Side-chain changes in a minibinder against a GntR family regulator

The target is a GntR family transcriptional regulator from Caldicellulosiruptor, or possibly one domain of it.

Target sequence: MIEFNPNVPIYLQVLEYLKKQIISGKIRPGEKLPSVREMAQKFNINPNTAQRVFQELEREGLSKTERGIGNFVTSDTKLIHDLKEKMAEKIIEDFILAMKEIGYDQQEILNLLNEKLNGEE

Starting binder sequence: MQTLKELKEKLPKEVRGSFPLALNYKFVKSYIDESGIRRYSPEALEIGFEFWEDLKEDKKYLKENP

Predicted structure:
């Protein structure tokens, strides 16, 4: 269950959750999404907020509305892959910038990452 | 084009802390200028005000539906 941060619009938090589920494969390409009402009940949110989440997913090409049937995750696996790469690149860029701000150079960042990745399972 | 600080100063105080999240979620374009300072495309300010309106609507709904 999502516990919402009150300083961030709810629709963005639900949208981010769903996008991560899609790019990780927990919600599969072509899978049927809940209706607006089911989404609102599942997350205990305003139905208008749930509708906005679907509007944003569709605007980004991650879902399609099949009139009279429902909302479906895109079957475009290349689009899903490209979004995953874009999100990963942003995470990496922010990480590198933050590490340099506290005084790490490139080699120190690489060493720490290697240590953390190899020392943990 | 404006820095994050300049943009925050133009926004209501209650949205300033979460404004960078809005920029990220909306994929607002930015670049690093000659001095090494990040600057954001013109739509950033509008998105900040949309963010503020969204937060007000969320708070209204939660107050009416505790």
């Amino acid at each position: 269950m999502i516990e919402f941060n009150p300083n961030v619009p709810i629709y963005l938090q639900v949208l981010e959750y769903l996008k991560k589920q899609i790019i990780s494969g927990k919600i599969r390409p072509g899978e049927k999404l809940p209706s607006v009402r089911e989404m609102a009940q599942k997350f205990n949110i305003n139905p208008n907020t749930a509708q906005r989440v679907f509007q944003e997913l569709e605007r980004e090409g991650l879902s399609k509305t099949e009139r009279g049937i429902g909302n479906f995750v895109t079957s475009d696996t290349k689009l899903i892959h490209d979004l995953k790469e874009k999100m990963a690149e942003k995470i990496i860029e922010d990480f590198i910038l933050a590490m340099k701000e506290i005084g790490y150079d490139q080699q120190e960042i690489l060493n720490l990452l290697n240590e953390k990745l190899n020392g943990e399972e | 084009m404006q820095t994050l600080k300049e943009l925050k100063e133009k926004l209501p105080k209650e949205v300033r802390g979460s404004f960078p999240l809005a920029l990220n979620y909306k994929f607002v374009k930015s670049y690093i200028d000659e001095s090494g300072i990040r600057r954001y495309s013109p739509e950033a300010l509008e998105i900040g005000f949309e963010f503020w309106e969204d937060l007000k609507e969320d708070k209204k709904y939660l107050k009416e539906n505790p």

All structures and differences in binding described here come from computation, not experiment.

The first candidate has alanine in place of Phe51 and tyrosine in place of Asp58, both in binder helix 3. Phe51 rests on target Val8, Pro9 and Leu12, while Asp58 hydrogen-bonds to the backbone of target Ile10. Predicted binding after these changes is reduced. No reliable complex emerges, and either the lost hydrophobic bulk or the lost hydrogen bond could be responsible.

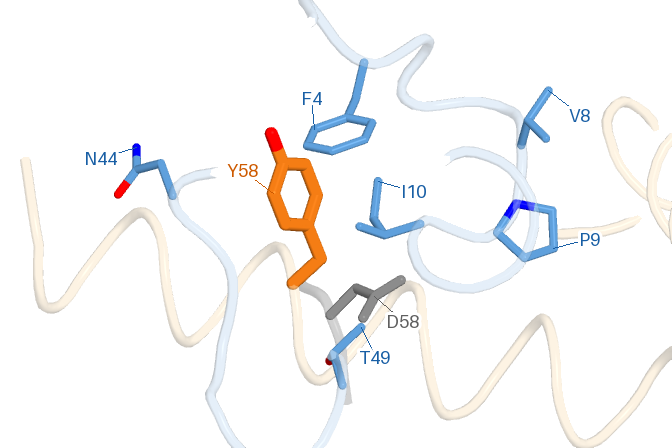
Tyrosine in place of Asp58 near target Val8, Pro9 and Ile10, with the old side chain gray, the new one orange and target residues blue. Only one of the repeated predictions is pictured each time, with dashes for its possible hydrogen bonds; the description keeps to bonds found in a majority of the models.

The next candidate has valine in place of Tyr25, which lies in helix 2 against target Leu12 and Glu16, and asparagine in place of Phe27, a loop residue touching target Lys86. For this variant, the predicted affinity improves greatly. Val25 keeps the tyrosine's partners, adds target Leu15 and forms a backbone hydrogen bond to Lys19, whereas Asn27 only grazes target Glu60 and Leu83. Shedding the rings may let helix 2 sit closer. Both changes enter the parent sequence, the best design so far and the basis for each new candidate.

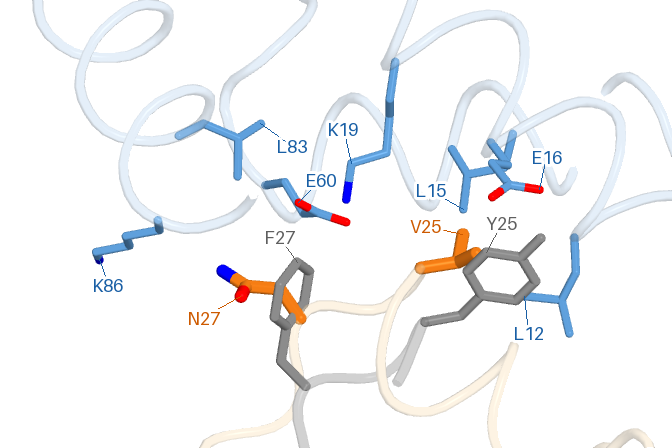
Valine in place of Tyr25 and asparagine in place of Phe27, with target Leu12, Leu15, Glu16, Lys19 and Lys86.

Glutamine in place of Asn24 is paired with aspartate in place of Glu50. Asn24, in helix 2, hydrogen-bonds to target Lys90, and Glu50, in helix 3, forms a salt bridge with target Arg52. The computed affinity is essentially unaltered, and the parent stays. Neither new residue holds a lasting contact, suggesting that these two polar links contribute little.

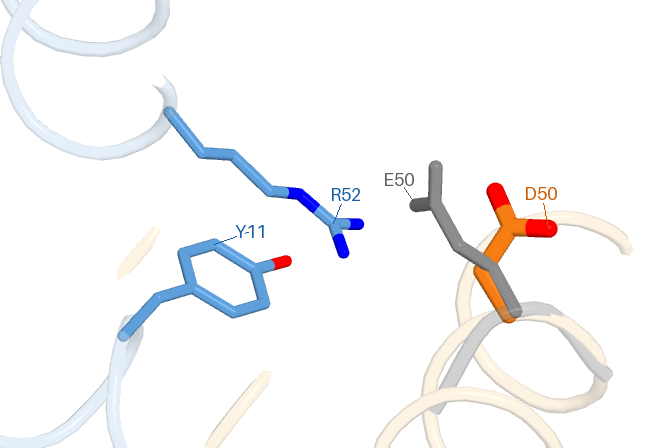
Aspartate in place of Glu50, with target Tyr11 and Arg52.

In the binder's strands, aspartate in place of Ser30 accompanies phenylalanine in place of Gly36. The original residues just brush target Lys90 and Leu97, respectively. Modelled binding is greatly reduced, and the binder finds no dependable placement. Such faint contacts do not explain this, although the binder's own fold may need the glycine's flexibility.

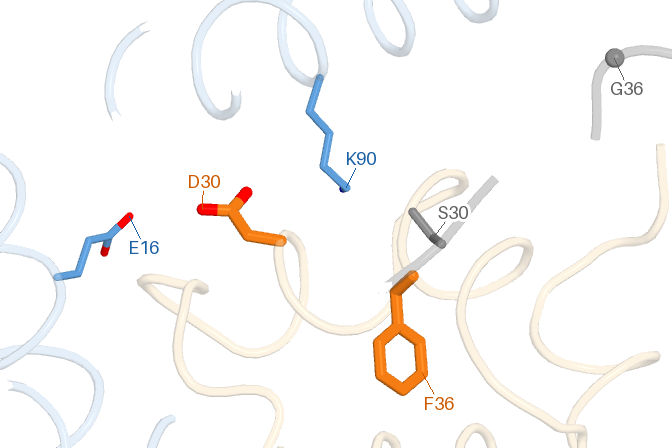
Phenylalanine in place of Gly36 and aspartate in place of Ser30, laid onto the parent's pose, with target Glu16 and Lys90.

Another candidate has tyrosine in place of Ala22, methionine in place of Asp58 and glutamine in place of Tyr61. Ala22, in helix 2, grazes target Leu12; in helix 3, Asp58 bonds to the target's Ile10 backbone and Tyr61 leans on its Asn46. The predicted affinity declines steeply, with no credible binding geometry. Methionine cannot reproduce the aspartate's hydrogen bond, and tyrosine may crowd position 22.

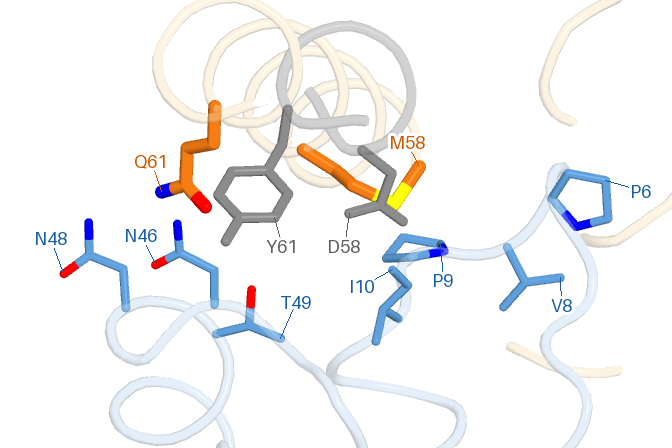
Methionine in place of Asp58 and glutamine in place of Tyr61, with target Pro9, Ile10 and Asn46.

Valine in place of Leu21 comes with arginine in place of Tyr40. Leu21 extends from helix 2 to target Val8, and Tyr40, in strand 2, skims target Lys90. The expected affinity is severely compromised, and the arrangement of the complex is uncertain. Valine has less reach and suits a helix less well, while arginine brings positive charge toward a lysine; either could matter.

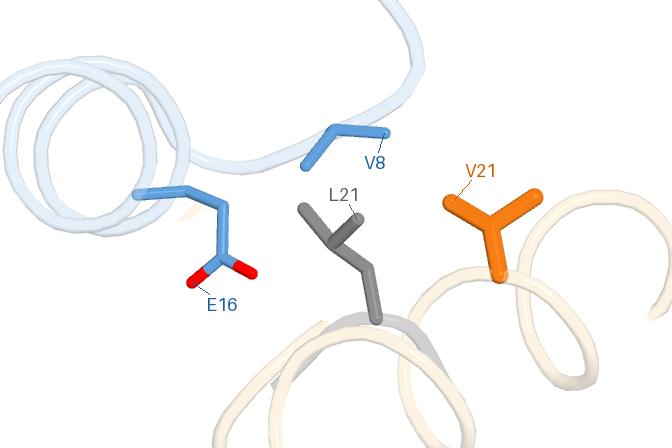
Valine in place of Leu21, with target Val8 and Glu16.

The following candidate has asparagine in place of Ser18, phenylalanine in place of Ala22 and serine in place of Asp54. From helix 2, Ser18 hydrogen-bonds to the backbone of target Asn7 and Ala22 grazes Leu12. From helix 3, Asp54 touches target Pro9 and Tyr11 and pairs with Arg52. Predicted binding is sharply reduced. Asn18 keeps the hydrogen bond, but Phe22 and Ser54 both meet target Pro9 in a shifted pose, and binder Leu21 and Val25 lose contacts. The added ring may push helix 2 out of position.

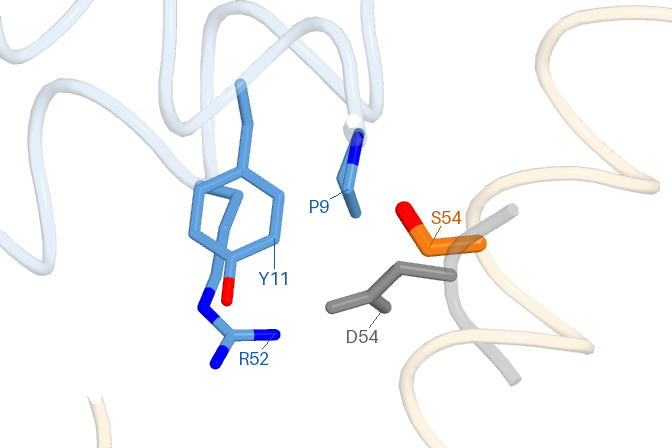
Serine in place of Asp54, with target Pro9, Tyr11 and Arg52.

Next come leucine in place of Glu14, glutamate in place of Val25 and leucine in place of Phe51. Glu14, in helix 2, has no stable partner, whereas Val25 and Phe51 share target Leu12 and cover its neighbours. The computed affinity falls a long way, and no trustworthy complex forms. A carboxylate is plausibly ill suited to lie among target Leu12, Leu15 and the acidic Glu16.

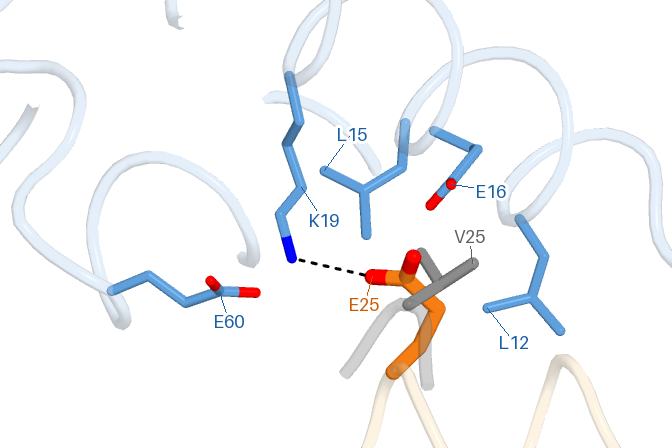
Glutamate in place of Val25, with target Leu12, Leu15, Glu16, Lys19 and Glu60.

Alanine is then put in place of both Lys26 and Phe51. Lys26, in helix 2, hydrogen-bonds to target Tyr11, touches Leu12 and forms a salt bridge with Glu56, though it lies near the like-charged Arg52. Phe51 covers target Val8, Pro9 and Leu12. The predicted affinity is heavily compromised, leaving the binder without a well-defined position. The two truncations probably strip too much from around target Leu12.

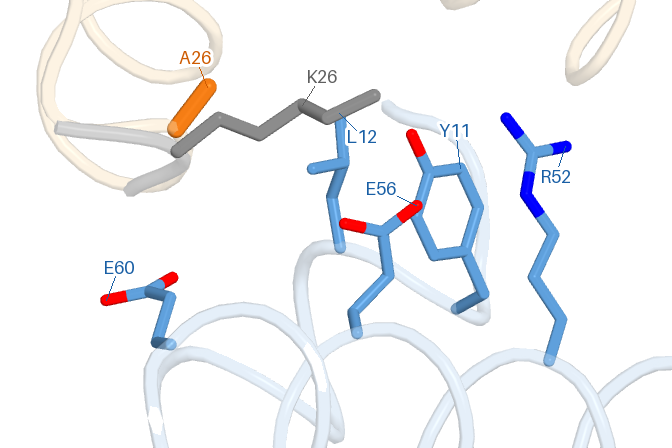
Alanine in place of Lys26, laid onto the parent's pose, with target Tyr11, Leu12, Arg52 and Glu56.

A further candidate has leucine in place of both Val25 and Lys26, which between them contact target Tyr11, Leu12, Leu15, Glu16, Lys19 and Glu56. Modelled binding after these changes is reduced. Leu25 misses target Leu15. Leu26 touches target Leu12 and Glu56 and forms a backbone hydrogen bond to Arg59, but lacks the lysine's salt bridge and its bond to Tyr11. Those losses seem to outweigh the gains.

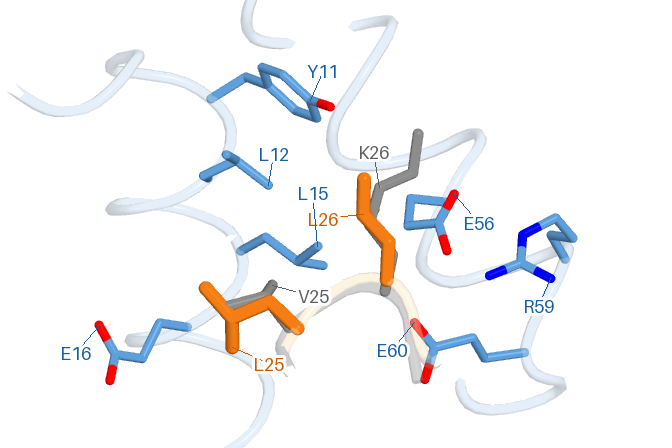
Leucine in place of Lys26 and Val25, with target Tyr11, Leu12, Leu15 and Glu56.

Alanine is next introduced in place of Leu21, which touches target Val8, and in place of Ser30, which brushes target Lys90. For this variant, the expected affinity drops steeply, and no convincing pose appears. As with valine, a shorter side chain at position 21 may leave a hydrophobic gap, though the serine's role is not separated.

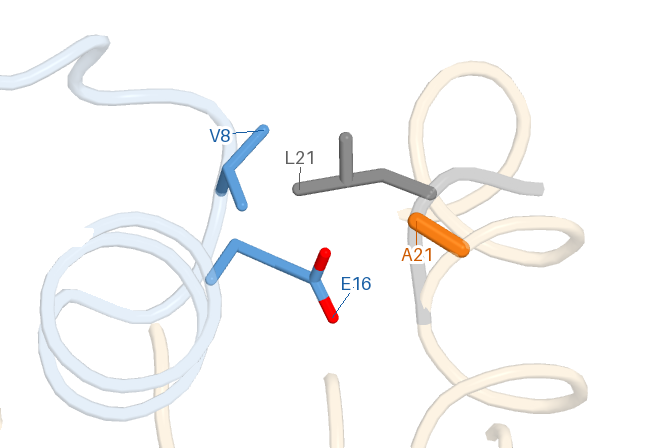
Alanine in place of Leu21, with target Val8 and Glu16.

Glutamate in place of Val25 is now combined with tyrosine in place of Arg38 and isoleucine in place of Asp54. Val25 sits on the target's Leu12 patch, Arg38 in strand 2 forms salt bridges with target Glu93 and Asp94, and Asp54 pairs with target Arg52. The computed affinity is badly compromised. In a shifted pose, Glu25 pairs with target Lys19 but approaches Glu16 and Glu60, Tyr38 loses touch with the target, and Ile54 retains only Pro9 and Tyr11. Repulsion and lost salt bridges are likely contributors.

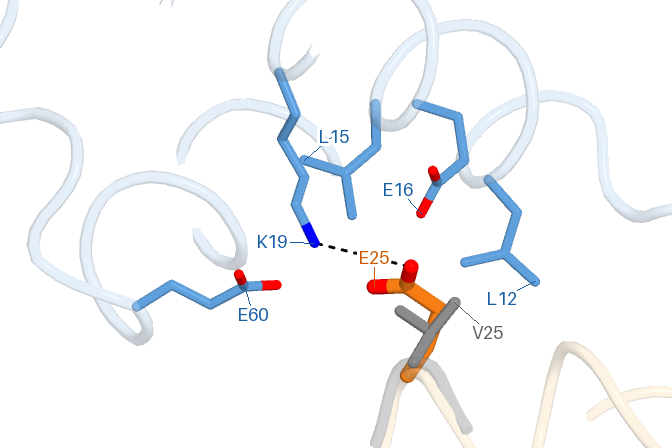
Glutamate in place of Val25, with the parent laid onto the new pose, near target Glu16, Lys19 and Glu60.

Tyrosine in place of Val25 is paired with histidine in place of Phe51, altering two residues that converge on target Leu12. Predicted binding is greatly reduced, with no reliable arrangement of the chains. The starting design accommodated Tyr25, so the polar histidine on a hydrophobic surface may be adding to any cost of restoring it.

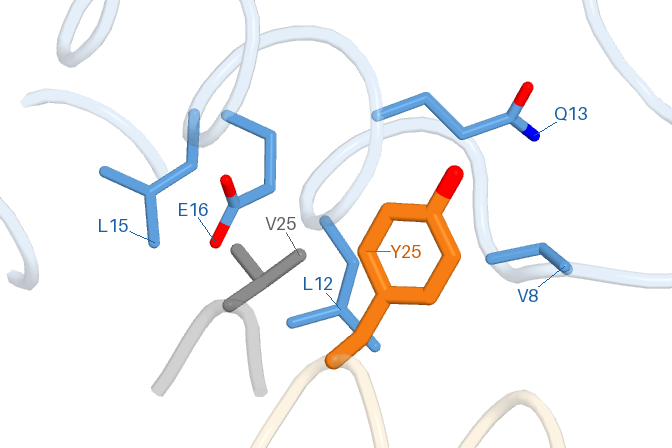
Tyrosine in place of Val25, with target Leu12, Leu15 and Glu16.

In helix 3, the next candidate has methionine in place of Phe51 and leucine in place of Asp54. Phe51 covers target Val8, Pro9 and Leu12, while Asp54 touches Pro9 and Tyr11 and pairs with Arg52. The predicted affinity improves, and both changes join the parent sequence. Met51 lies against target Pro9, Tyr11 and Leu12, and Leu54 against Pro9, Tyr11 and Arg52. Binder Leu21 moves from target Val8 to Leu12, and Ser18 trades its hydrogen bond for contact with Val8. A closer nonpolar fit seems to repay the lost salt bridge. Shape probably matters too, since candidates with Leu51 or Ile54 fared poorly, albeit alongside Glu25.

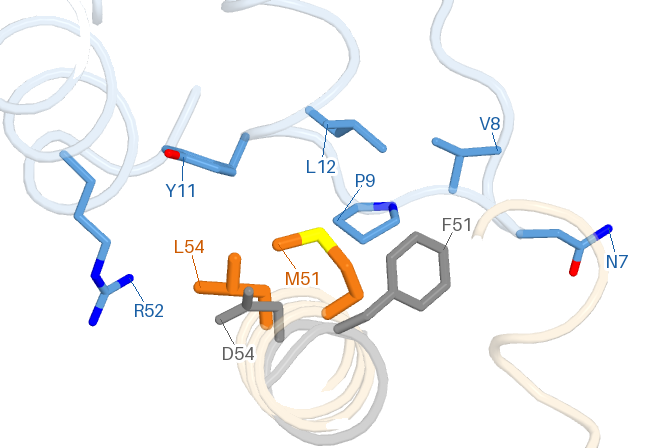
Methionine in place of Phe51 and leucine in place of Asp54, with target Pro9, Tyr11, Leu12 and Arg52.

Further along that helix, aspartate in place of Glu57 accompanies tryptophan in place of Asp58. The original acids engage target Arg52 and the Ile10 backbone, respectively. The modelled affinity is severely compromised. Trp58 spreads over target Phe4, Pro6, Pro9 and Ile10 and hydrogen-bonds to nearby backbone, but Asp57 loses the salt bridge and binder Tyr61 leaves target Ile45 and Asn46. The extensive new contacts apparently do not compensate for those displaced.

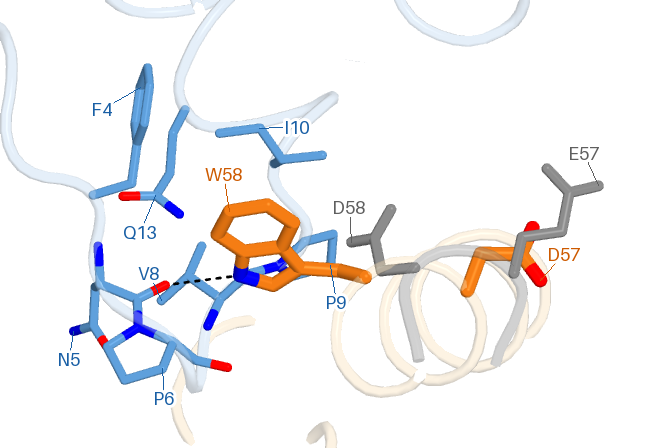
Tryptophan in place of Asp58 and aspartate in place of Glu57, with target Phe4, Pro6, Pro9 and Ile10.

Another candidate carries methionine in place of Asn24, glutamate in place of Val25 and glutamine in place of Arg38. Asn24 bonds to target Lys90, Val25 contacts Leu12, Leu15 and Glu16, and Arg38 pairs with Glu93 and Asp94. Expected binding is sharply reduced, and the pose is unresolved. Adding an acid at position 25 while neutralizing position 38 probably mismatches both acidic regions of the target.

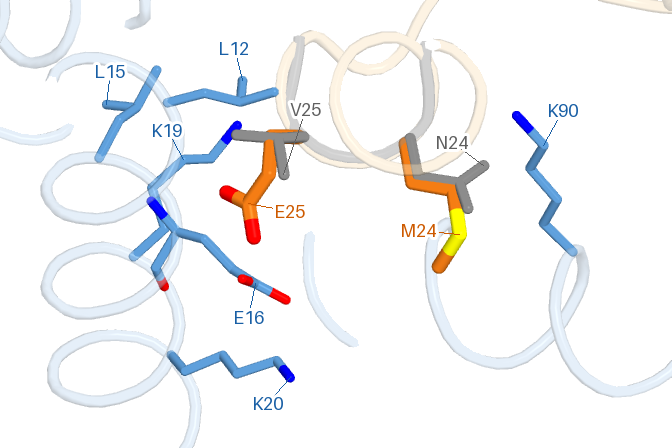
Glutamate in place of Val25 and methionine in place of Asn24, laid onto the parent's pose, with target Leu12, Glu16 and Lys90.

Valine in place of Leu21, which now touches target Leu12, is tested with tryptophan in place of Glu57, the partner of target Arg52. The computed affinity declines steeply. Val21 still reaches Leu12, while Trp57 gives up the salt bridge and meets target Asn46. The missing charge pair and a smaller side chain at position 21 may both contribute.

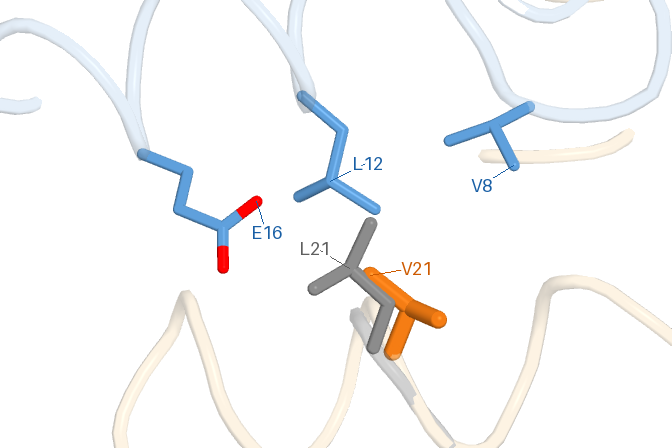
Valine in place of Leu21, with target Val8, Leu12 and Glu16.

Tyrosine in place of Leu55 comes with serine in place of Asp58. In helix 3, Leu55 rests on target Val8 and Pro9, and Asp58 bonds to the Ile10 backbone. The predicted affinity is heavily compromised. Neither replacement maintains a contact, and binder Leu54 parts from target Pro9, suggesting that the helix loses its hold on this loop.

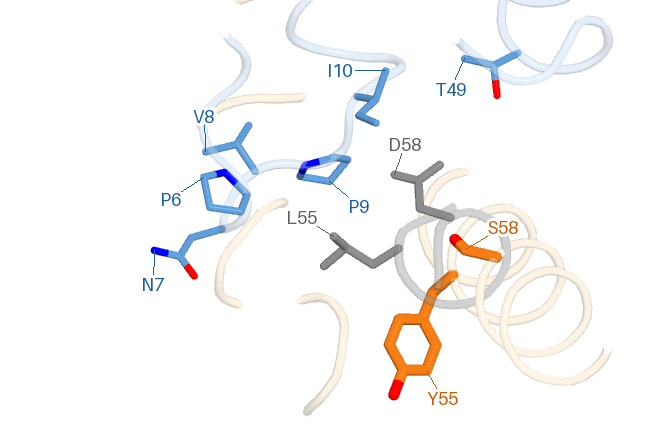
Serine in place of Asp58 and tyrosine in place of Leu55, with target Val8, Pro9 and Ile10.

The next candidate has proline in place of Glu14, phenylalanine in place of Asn24 and lysine in place of Arg38. Glu14 grazes target Asn7, Asn24 bonds to Lys90, and Arg38 touches Lys90 and pairs with Glu93 and Asp94. Predicted binding is improved, and all three changes are kept. Pro14 remains peripheral and Lys38 preserves the salt bridges. Phe24 settles against target Met87, Lys90 and Ile91, while binder Asn27 and the Val28 backbone hydrogen-bond to Lys90. This added hydrophobic patch is a plausible source of the gain, though no change is tested alone.

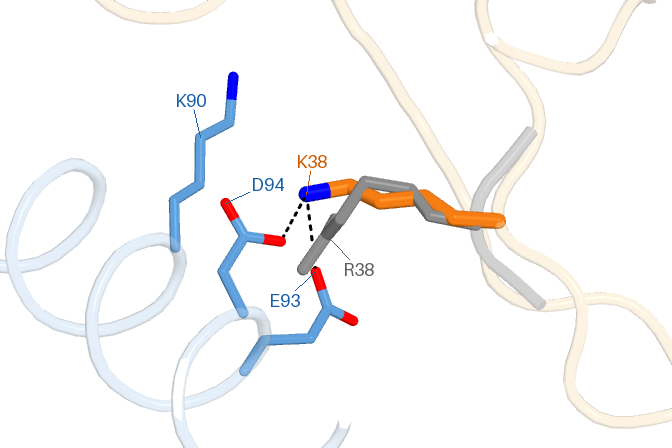
Lysine in place of Arg38, with target Lys90, Glu93 and Asp94.

This last candidate is the best overall, with a confidently modelled interface and far better predicted binding than the starting design.

Final binder sequence: MQTLKELKEKLPKPVRGSFPLALFVKNVKSYIDESGIKRYSPEALEIGFEMWELLKEDKKYLKENP

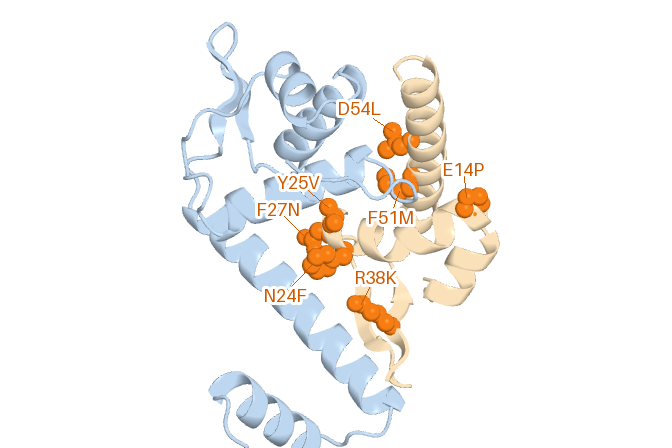
The final complex, with the target pale blue, the binder pale orange and side chains that differ from the start as orange spheres.

The predictions favor a nonpolar centre over target Val8, Pro9, Tyr11, Leu12 and Leu15, supplied by binder Leu21, a small Ala22, a compact Val25, Met51, Leu54 and Leu55. Around it, they favor Lys26 for target Tyr11 and Glu56, Glu57 for Arg52, Asp58 for the Ile10 backbone, and Tyr61 against Ile45 to Pro47. On the target helix bearing Met87 to Asp94, they favor an aromatic ring at binder position 24, hydrogen-bond partners for Lys90 and a positive charge at position 38.

The predictions disfavor an acid at binder position 25, bulk at 22, shorter side chains at 21, alanine or histidine at 51, an uncharged residue at 26 or 38, and every tested replacement of Glu57 or Asp58. Because the changes were made in groups, these preferences for individual positions remain inferences.